The target is a P-II family nitrogen regulator from a Myxococcales bacterium. The site is a mostly helical surface where hydrophobic side chains lie among charged ones, and the binder is a helical miniprotein of 93 residues. All structures and binding outcomes here are computed predictions, not laboratory measurements.

Target sequence: MVMLVCILKDYRKVEEVLLALVEQGVTGATVVEGRGMGQILGSEVPIFAGMRGLFPGSASDSHVVVSVMEATAARACVDLIDRIAGPLSQPGTGIAFTVPLGRVVGLKPPIE

Starting binder: MFEEIAKLFKEVAPGASPEIQKGLRRFLRNLKRYIDEGTMNAIKARVHRIRLELLMDDLVAEGVLDEKGVKKFEAQIKALEELEKELREKEAQ

Folding the sequences together gives this model.
């Protein structure tokens, strides 16, 4: 079992990623909204105050998708995410990775 | 479209690993559901095109798919790309 983590800058890609996860049989995912380091520095560090017009306010610019699944399913999902939202190697797109898990409770069976 | 993809998958599935066979079945089930329910849209078409590209790459990597098989997959990938474009234009109106 692994935890798949996907951090995206483009909120328009989140729907496509969630659809792809469901079509791979994933039974659930959580999306967490946040702010990236670049947005925080642009809005809250005085040395950047003269550039305030280039960094819009406190709106979320980071979207974290978290889901728990079998390692083999996660590999397919990472490949899909890289194609859907990426290539993730491009600056400003995002990152996807997996974290191995120990004991898991509360996971629903995969969808066929 | 569906019948052509289903026929192609029937030809290649016996030589594929169990994991890829599962991917092929899920693809067909989801595609048929969207068509039958009338819920196909540009996002679904795009996701299906990308899934088909990755399934083809996996089949090539396993040695299941020869050059003729690749051309058949590419034809269906192109058909999904055209469907995506058509739906995107319709949805923008």
């Amino acid at each position: 079992m692994v935890m798949l983590v996907c951090i995206l800058k483009d909120y328009r890609k989140v729907e496509e990623v969630l659809l792809a996860l469901v079509e791979q049989g994933v039974t659930g995912a959580t999306v967490v909204e946040g702010r990236g380091m670049g947005q925080i520095l642009g809005s809250e560090v005085p040395i950047f105050a003269g550039m305030r017009g280039l960094f819009p306010g406190s709106a979320s610019d980071s979207h974290v998708v978290v889901s728990v699944m079998e390692a083999t399913a996660a590999r397919a999902c990472v490949d899909l995410i890289d194609r859907i939202a990426g290539p993730l190697s491009q600056p400003g797109t995002g990152i996807a990775f997996t974290v191995p898990l120990g004991r898991v409770v509360g996971l629903k069976p995969p969808i066929e | 479209m569906f019948e052509e993809i289903a026929k192609l998958f029937k030809e290649v599935a016996p030589g594929a690993s169990p994991e890829i066979q599962k991917g092929l079945r899920r693809f067909l089930r989801n595609l048929k559901r969207y068509i039958d329910e009338g819920t196909m849209n540009a996002i679904k078409a795009r996701v299906h095109r990308i899934r088909l590209e990755l399934l083809m790459d996996d089949l090539v990597a396993e040695g299941v798919l020869d050059e003729k098989g690749v051309k058949k997959f590419e034809a269906q990938i192109k058909a999904l790309e055209e469907l995506e474009k058509e739906l995107r234009e319709k949805e923008a109106q």

The binder's third helix lies across the target's Leu19, Ala20, Leu80 and Ile84, with Glu16 and Arg83 nearby. Its second helix meets the target's Glu23, Gln24 and C-terminal tail. Each candidate is made from the running best, initially the starting binder, and compared with it.

## Positions 51, 79 and 90

What happens with threonine in place of Arg51, glutamate in place of Ala79 and leucine in place of Lys90? Binder Arg51 packs against the target's Leu80 and Glu23, forming a salt bridge with the latter. The other two have no steady target contact.

Prediction: The calculation favors this candidate, which becomes the running best. Thr51 only grazes the target's Gln24 and Leu80, and the other new residues make no lasting contact. A smaller side chain may relieve crowding, but no single substitution can take the credit.

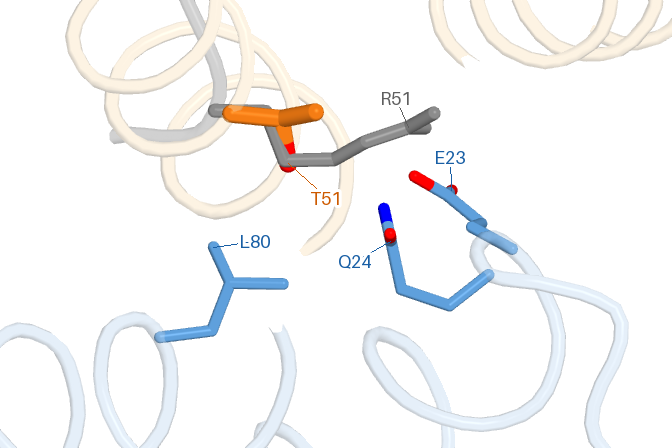
Threonine in place of Arg51 near target Glu23, Gln24 and Leu80, with the old side chain gray, the new one orange and target residues blue. Only one of the repeated predictions is pictured each time, with dashes for its possible hydrogen bonds; a bond that most other predictions lack is treated as absent in the text.

## Position 19

Does aspartate in place of Glu19 matter? In the running best, this second-helix glutamate just brushes the target's Thr72.

Prediction: The calculation is indifferent. Aspartate keeps both the charge and the faint contact, and is not carried forward.

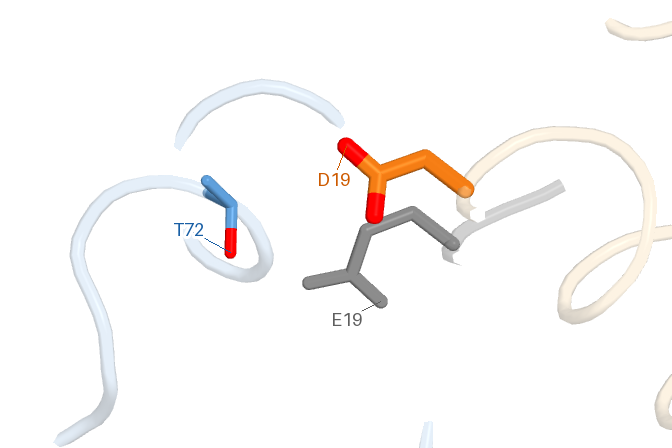
Aspartate in place of Glu19, beside target Thr72.

## Positions 26, 44 and 57

How about tyrosine in place of Arg26, aspartate in place of Lys44 and tyrosine in place of Asp57? Arg26 hydrogen-bonds to the target backbone at Gln24 and Ile111. Lys44 rests on the target's Leu19, and Asp57 pairs with its Arg83.

Prediction: This candidate is strongly disfavored. The model cannot place it on the target with confidence, so its contacts are unknown. Giving up several anchors together is a plausible cause, though their shares cannot be separated.

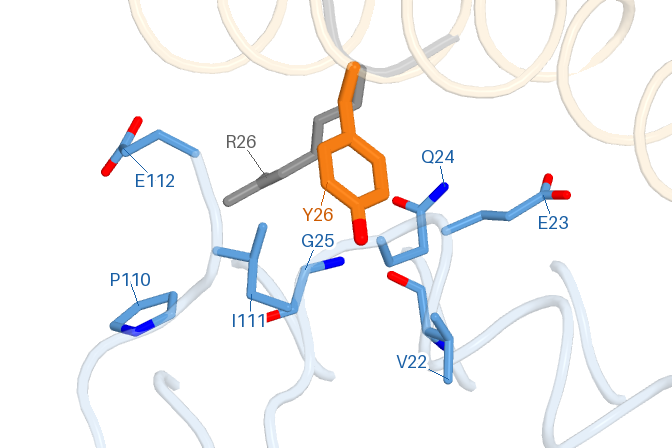
Tyrosine in place of Arg26, laid onto the earlier pose, with target Val22 to Gly25 and Pro110 to Glu112.

## Position 51

What does leucine in place of Thr51 do? The threonine sits lightly against the target's Gln24 and Leu80.

Prediction: Leucine is disfavored by the calculation. It packs against the target's Glu23 and Leu80, but the binder rearranges around Glu23: Tyr34 stops packing there, Asn30 moves its hydrogen bond off the backbone, and His48 gains one. Extra bulk may disturb this polar cluster.

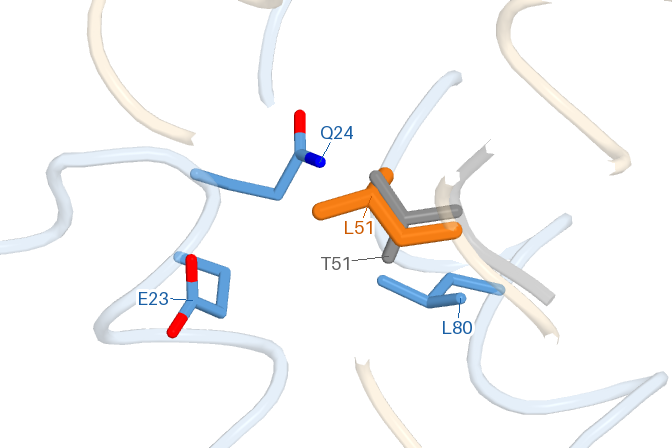
Leucine in place of Thr51, with target Glu23, Gln24 and Leu80.

## Positions 19, 25 and 29

What follows from leucine in place of Glu19, glutamine in place of Arg25 and phenylalanine in place of Arg29? In the second helix, Glu19 skims the target's Thr72, Arg25 has no steady contact, and Arg29 hydrogen-bonds to the backbone of the target's Glu112.

Prediction: The result is about even, and the running best stays. Leu19 still skims Thr72, while Gln25 and Phe29 make no steady contact. Arg29's hydrogen bond appears dispensable.

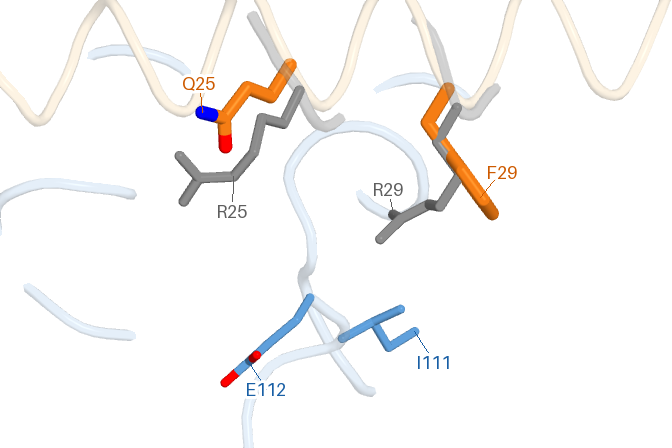
Phenylalanine in place of Arg29 and glutamine in place of Arg25, near target Ile111 and Glu112.

## Position 47

How does lysine in place of Val47 fare? This third-helix valine nestles against the target's Glu16, Leu19 and Ala20.

Prediction: The calculation disfavors it heavily. Lysine reaches the target's Leu19, Ala20, Glu23 and Ile84. Burying a long, charged side chain on this largely hydrophobic patch is probably costly, even with a glutamate nearby.

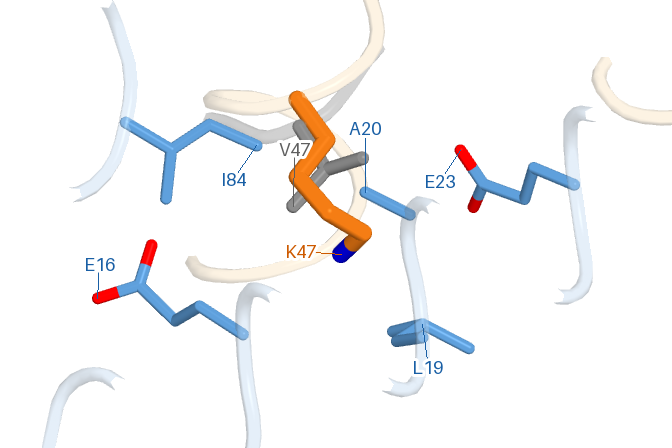
Lysine in place of Val47, with target Glu16, Leu19, Ala20, Glu23 and Ile84.

## Position 44

What about methionine in place of Lys44? The third-helix lysine lies against the target's Leu19.

Prediction: Methionine is disfavored. It makes only glancing contact with Leu19, so greater hydrophobicity brings no better packing. Lysine's positive charge may also suit this glutamate-rich target helix.

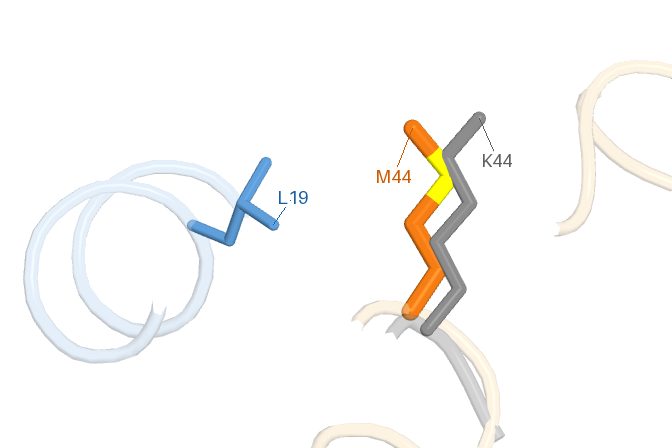
Methionine in place of Lys44, beside target Leu19.

## Position 47 again

What is the effect of phenylalanine in place of Val47, which contacts the target's Glu16, Leu19 and Ala20?

Prediction: This candidate is disfavored by the calculation. The ring keeps those contacts and adds the target's Ile84, but other contacts shift. Binder Arg26 loses its hydrogen bond to Ile111, and binder Asn30 and Ile43 lose packing. As with lysine, the side chain is likely too large for the space.

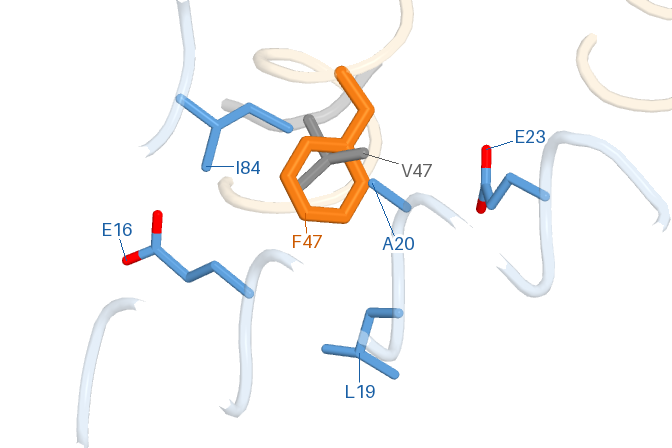
Phenylalanine in place of Val47, among target Glu16, Leu19, Ala20, Glu23 and Ile84.

## Positions 19, 29 and 43

What comes of aspartate in place of Glu19, leucine in place of Arg29 and threonine in place of Ile43? Glu19 grazes the target's Thr72, Arg29 bonds to its Glu112 backbone, and Ile43, in the third helix, packs against its Glu15 and Glu16.

Prediction: The calculation sees little difference, and nothing is kept. Asp19 still grazes Thr72, Leu29 loses touch with the target, and Thr43 retains only Glu16. Again, Arg29 seems to contribute little.

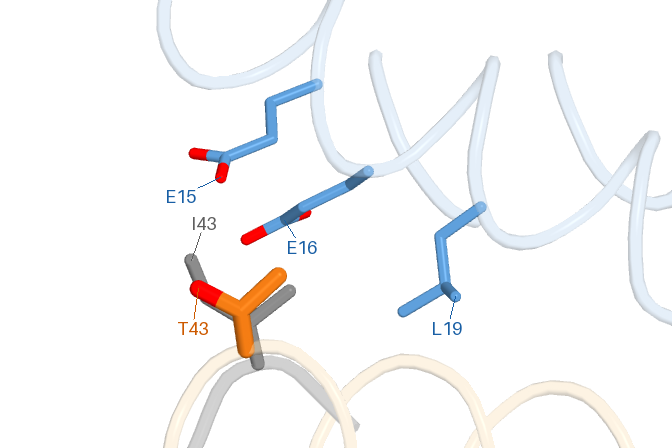
Threonine in place of Ile43, near target Glu15, Glu16 and Leu19.

## Position 43

How does methionine in place of Ile43 compare? The isoleucine leans on the target's Glu15 and Glu16.

Prediction: Methionine is favored, giving a new running best. It keeps both contacts and extends to the target's Leu19. Its flexible, unbranched chain may fit this surface better than the shorter isoleucine or threonine.

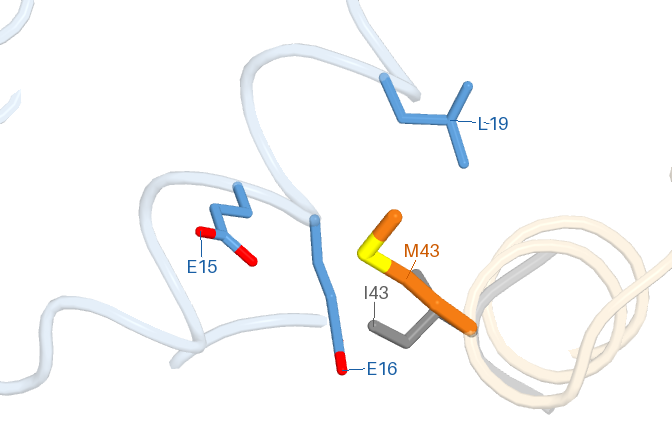
Methionine in place of Ile43, with target Glu15, Glu16 and Leu19.

## Positions 43, 53 and 54

What happens with threonine in place of Met43, phenylalanine in place of Glu53 and valine in place of Leu54? Met43 covers the target's Glu15, Glu16 and Leu19. Further along the third helix, Glu53 brushes the target's Arg83, and Leu54 packs against its Asp79, Leu80 and Arg83.

Prediction: The combination is disfavored by a wide margin. Phe53 settles against Arg83, but Thr43 hardly reaches the target and Val54 keeps only Leu80. Binder Asp58 also loses a salt bridge to the target's Arg75. Threonine was tolerated in an earlier combination, which casts suspicion on positions 53 and 54 without isolating either.

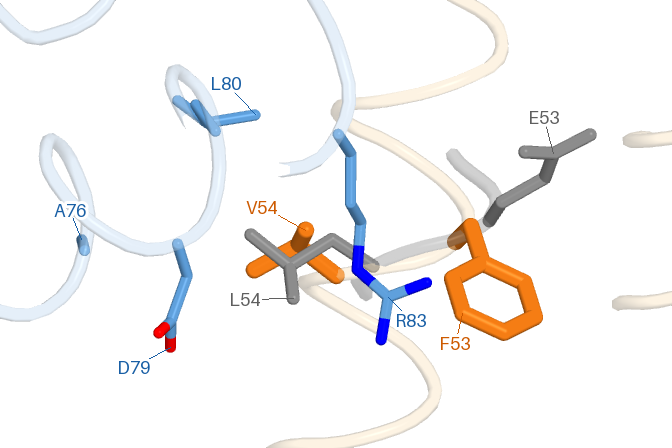
Valine in place of Leu54 and phenylalanine in place of Glu53, with target Ala76, Asp79, Leu80 and Arg83.

## Position 23

What does phenylalanine in place of Gly23 do? This glycine in the binder's second helix has no steady target contact.

Prediction: The calculation favors phenylalanine, and it joins the running best. The ring packs against the target's Gln24, and binder Glu19 regains a salt bridge with the target's Arg75. The ring probably fills empty space, and replacing glycine may also steady the helix.

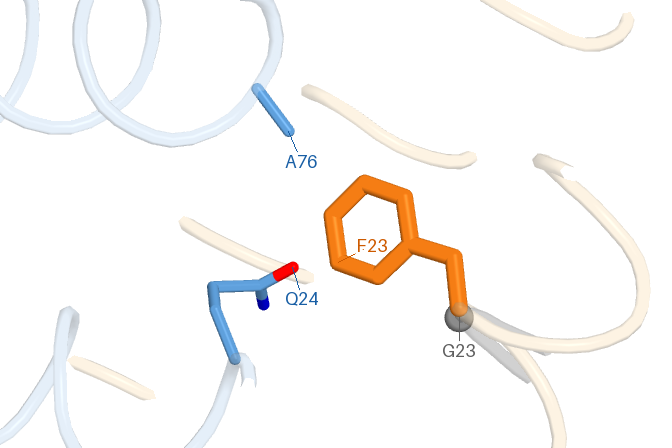
Phenylalanine in place of Gly23, near target Gln24 and Ala76.

## Position 76

Does histidine in place of Gln76 register? This residue in the binder's fourth helix has no lasting contact with the target.

Prediction: The outcome is essentially unchanged. Histidine also stays clear of the target and is not retained.

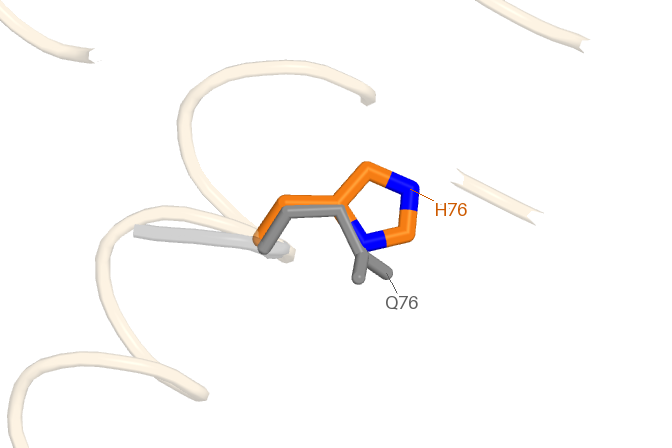
Histidine in place of Gln76, with no target residue close enough to draw.

## Position 58

How does proline in place of Asp58 fare? This third-helix aspartate forms a salt bridge with the target's Arg75, while lying near its like-charged Asp79.

Prediction: Proline is strongly disfavored by the calculation. It makes no steady contact, and binder Glu19 loses its bridge to Arg75 too, although binder Glu53 gains one to Arg83. Proline lacks the backbone hydrogen a helix needs, so distortion may compound the lost charge pairing.

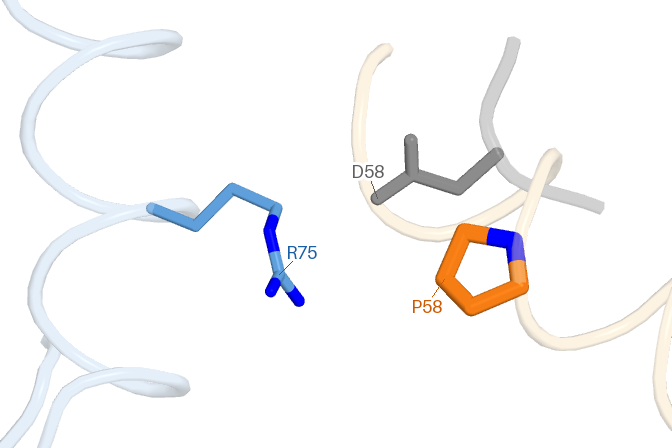
Proline in place of Asp58, near target Arg75.

## Position 46

What about histidine in place of Arg46? From the third helix, the arginine forms a salt bridge with the target's Glu16 and hydrogen-bonds to its Ile84 backbone, despite the target's positive Lys13 nearby.

Prediction: The calculation disfavors histidine, which keeps only a faint contact with Glu16. Shorter and mostly uncharged, it apparently cannot supply either of arginine's bonds.

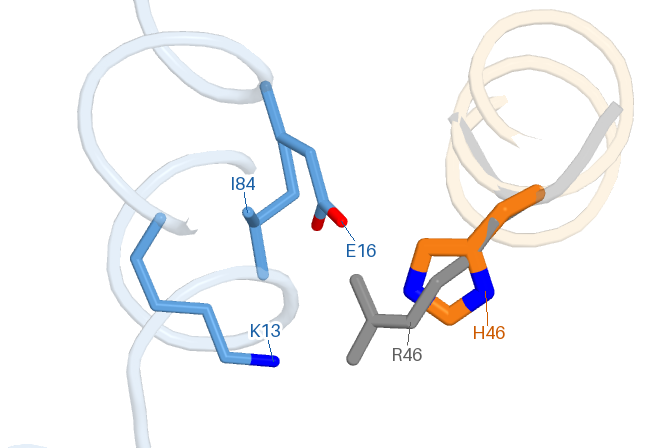
Histidine in place of Arg46, with target Lys13, Glu16 and Ile84.

## Positions 2, 6 and 67

What follows from tyrosine in place of Phe2, lysine in place of Ala6 and lysine in place of Glu67? These sit in the binder's first and fourth helices, without steady target contacts.

Prediction: The candidate is neither favored nor disfavored. The new side chains also stay off the interface, and the running best stands.

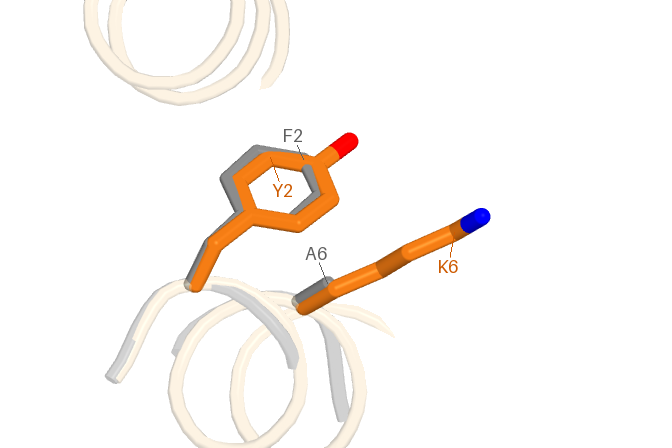
Tyrosine in place of Phe2 and lysine in place of Ala6, with no target residue near enough to show.

## What the target wants

The overall best carries Phe23, Met43, Thr51, Glu79 and Leu90. The calculation strongly favors it over the start and models its interface with confidence.

Final binder: MFEEIAKLFKEVAPGASPEIQKFLRRFLRNLKRYIDEGTMNAMKARVHRITLELLMDDLVAEGVLDEKGVKKFEAQIKELEELEKELRELEAQ

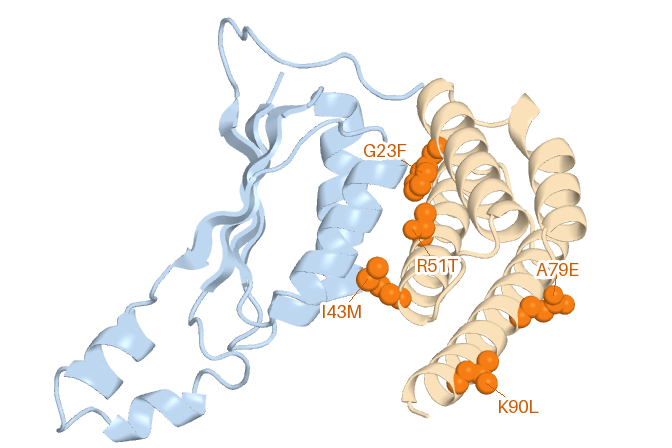
The final complex, with the target pale blue, the binder pale orange and side chains that differ from the start as orange spheres.

The predictions favor a closely fitted third helix. That means a small hydrophobic valine at binder position 47 against the target's Leu19 and Ala20, flexible methionine at 43, and compact threonine rather than leucine at 51. In the second helix, they favor phenylalanine over glycine at 23, against the target's Gln24. Binder Ile50 and Leu54 pack around the target's Leu80, Arg83 and Ile84, though neither was tested alone.

Around this core, the predictions favor keeping binder Arg46 for the target's Glu16, Lys44 against its Leu19, and Asp58 for its Arg75. Binder Arg26 and Asp57 also look worth preserving, on evidence from a combined substitution only. Binder positions 19 and 29 appear tolerant, and changes confined to residues off the interface make little difference.

The things to avoid are charge or bulk at binder position 47, proline at 58, and removing several polar anchors together. A side chain that touches more of the target does not necessarily improve predicted binding, especially when it unsettles its neighbors.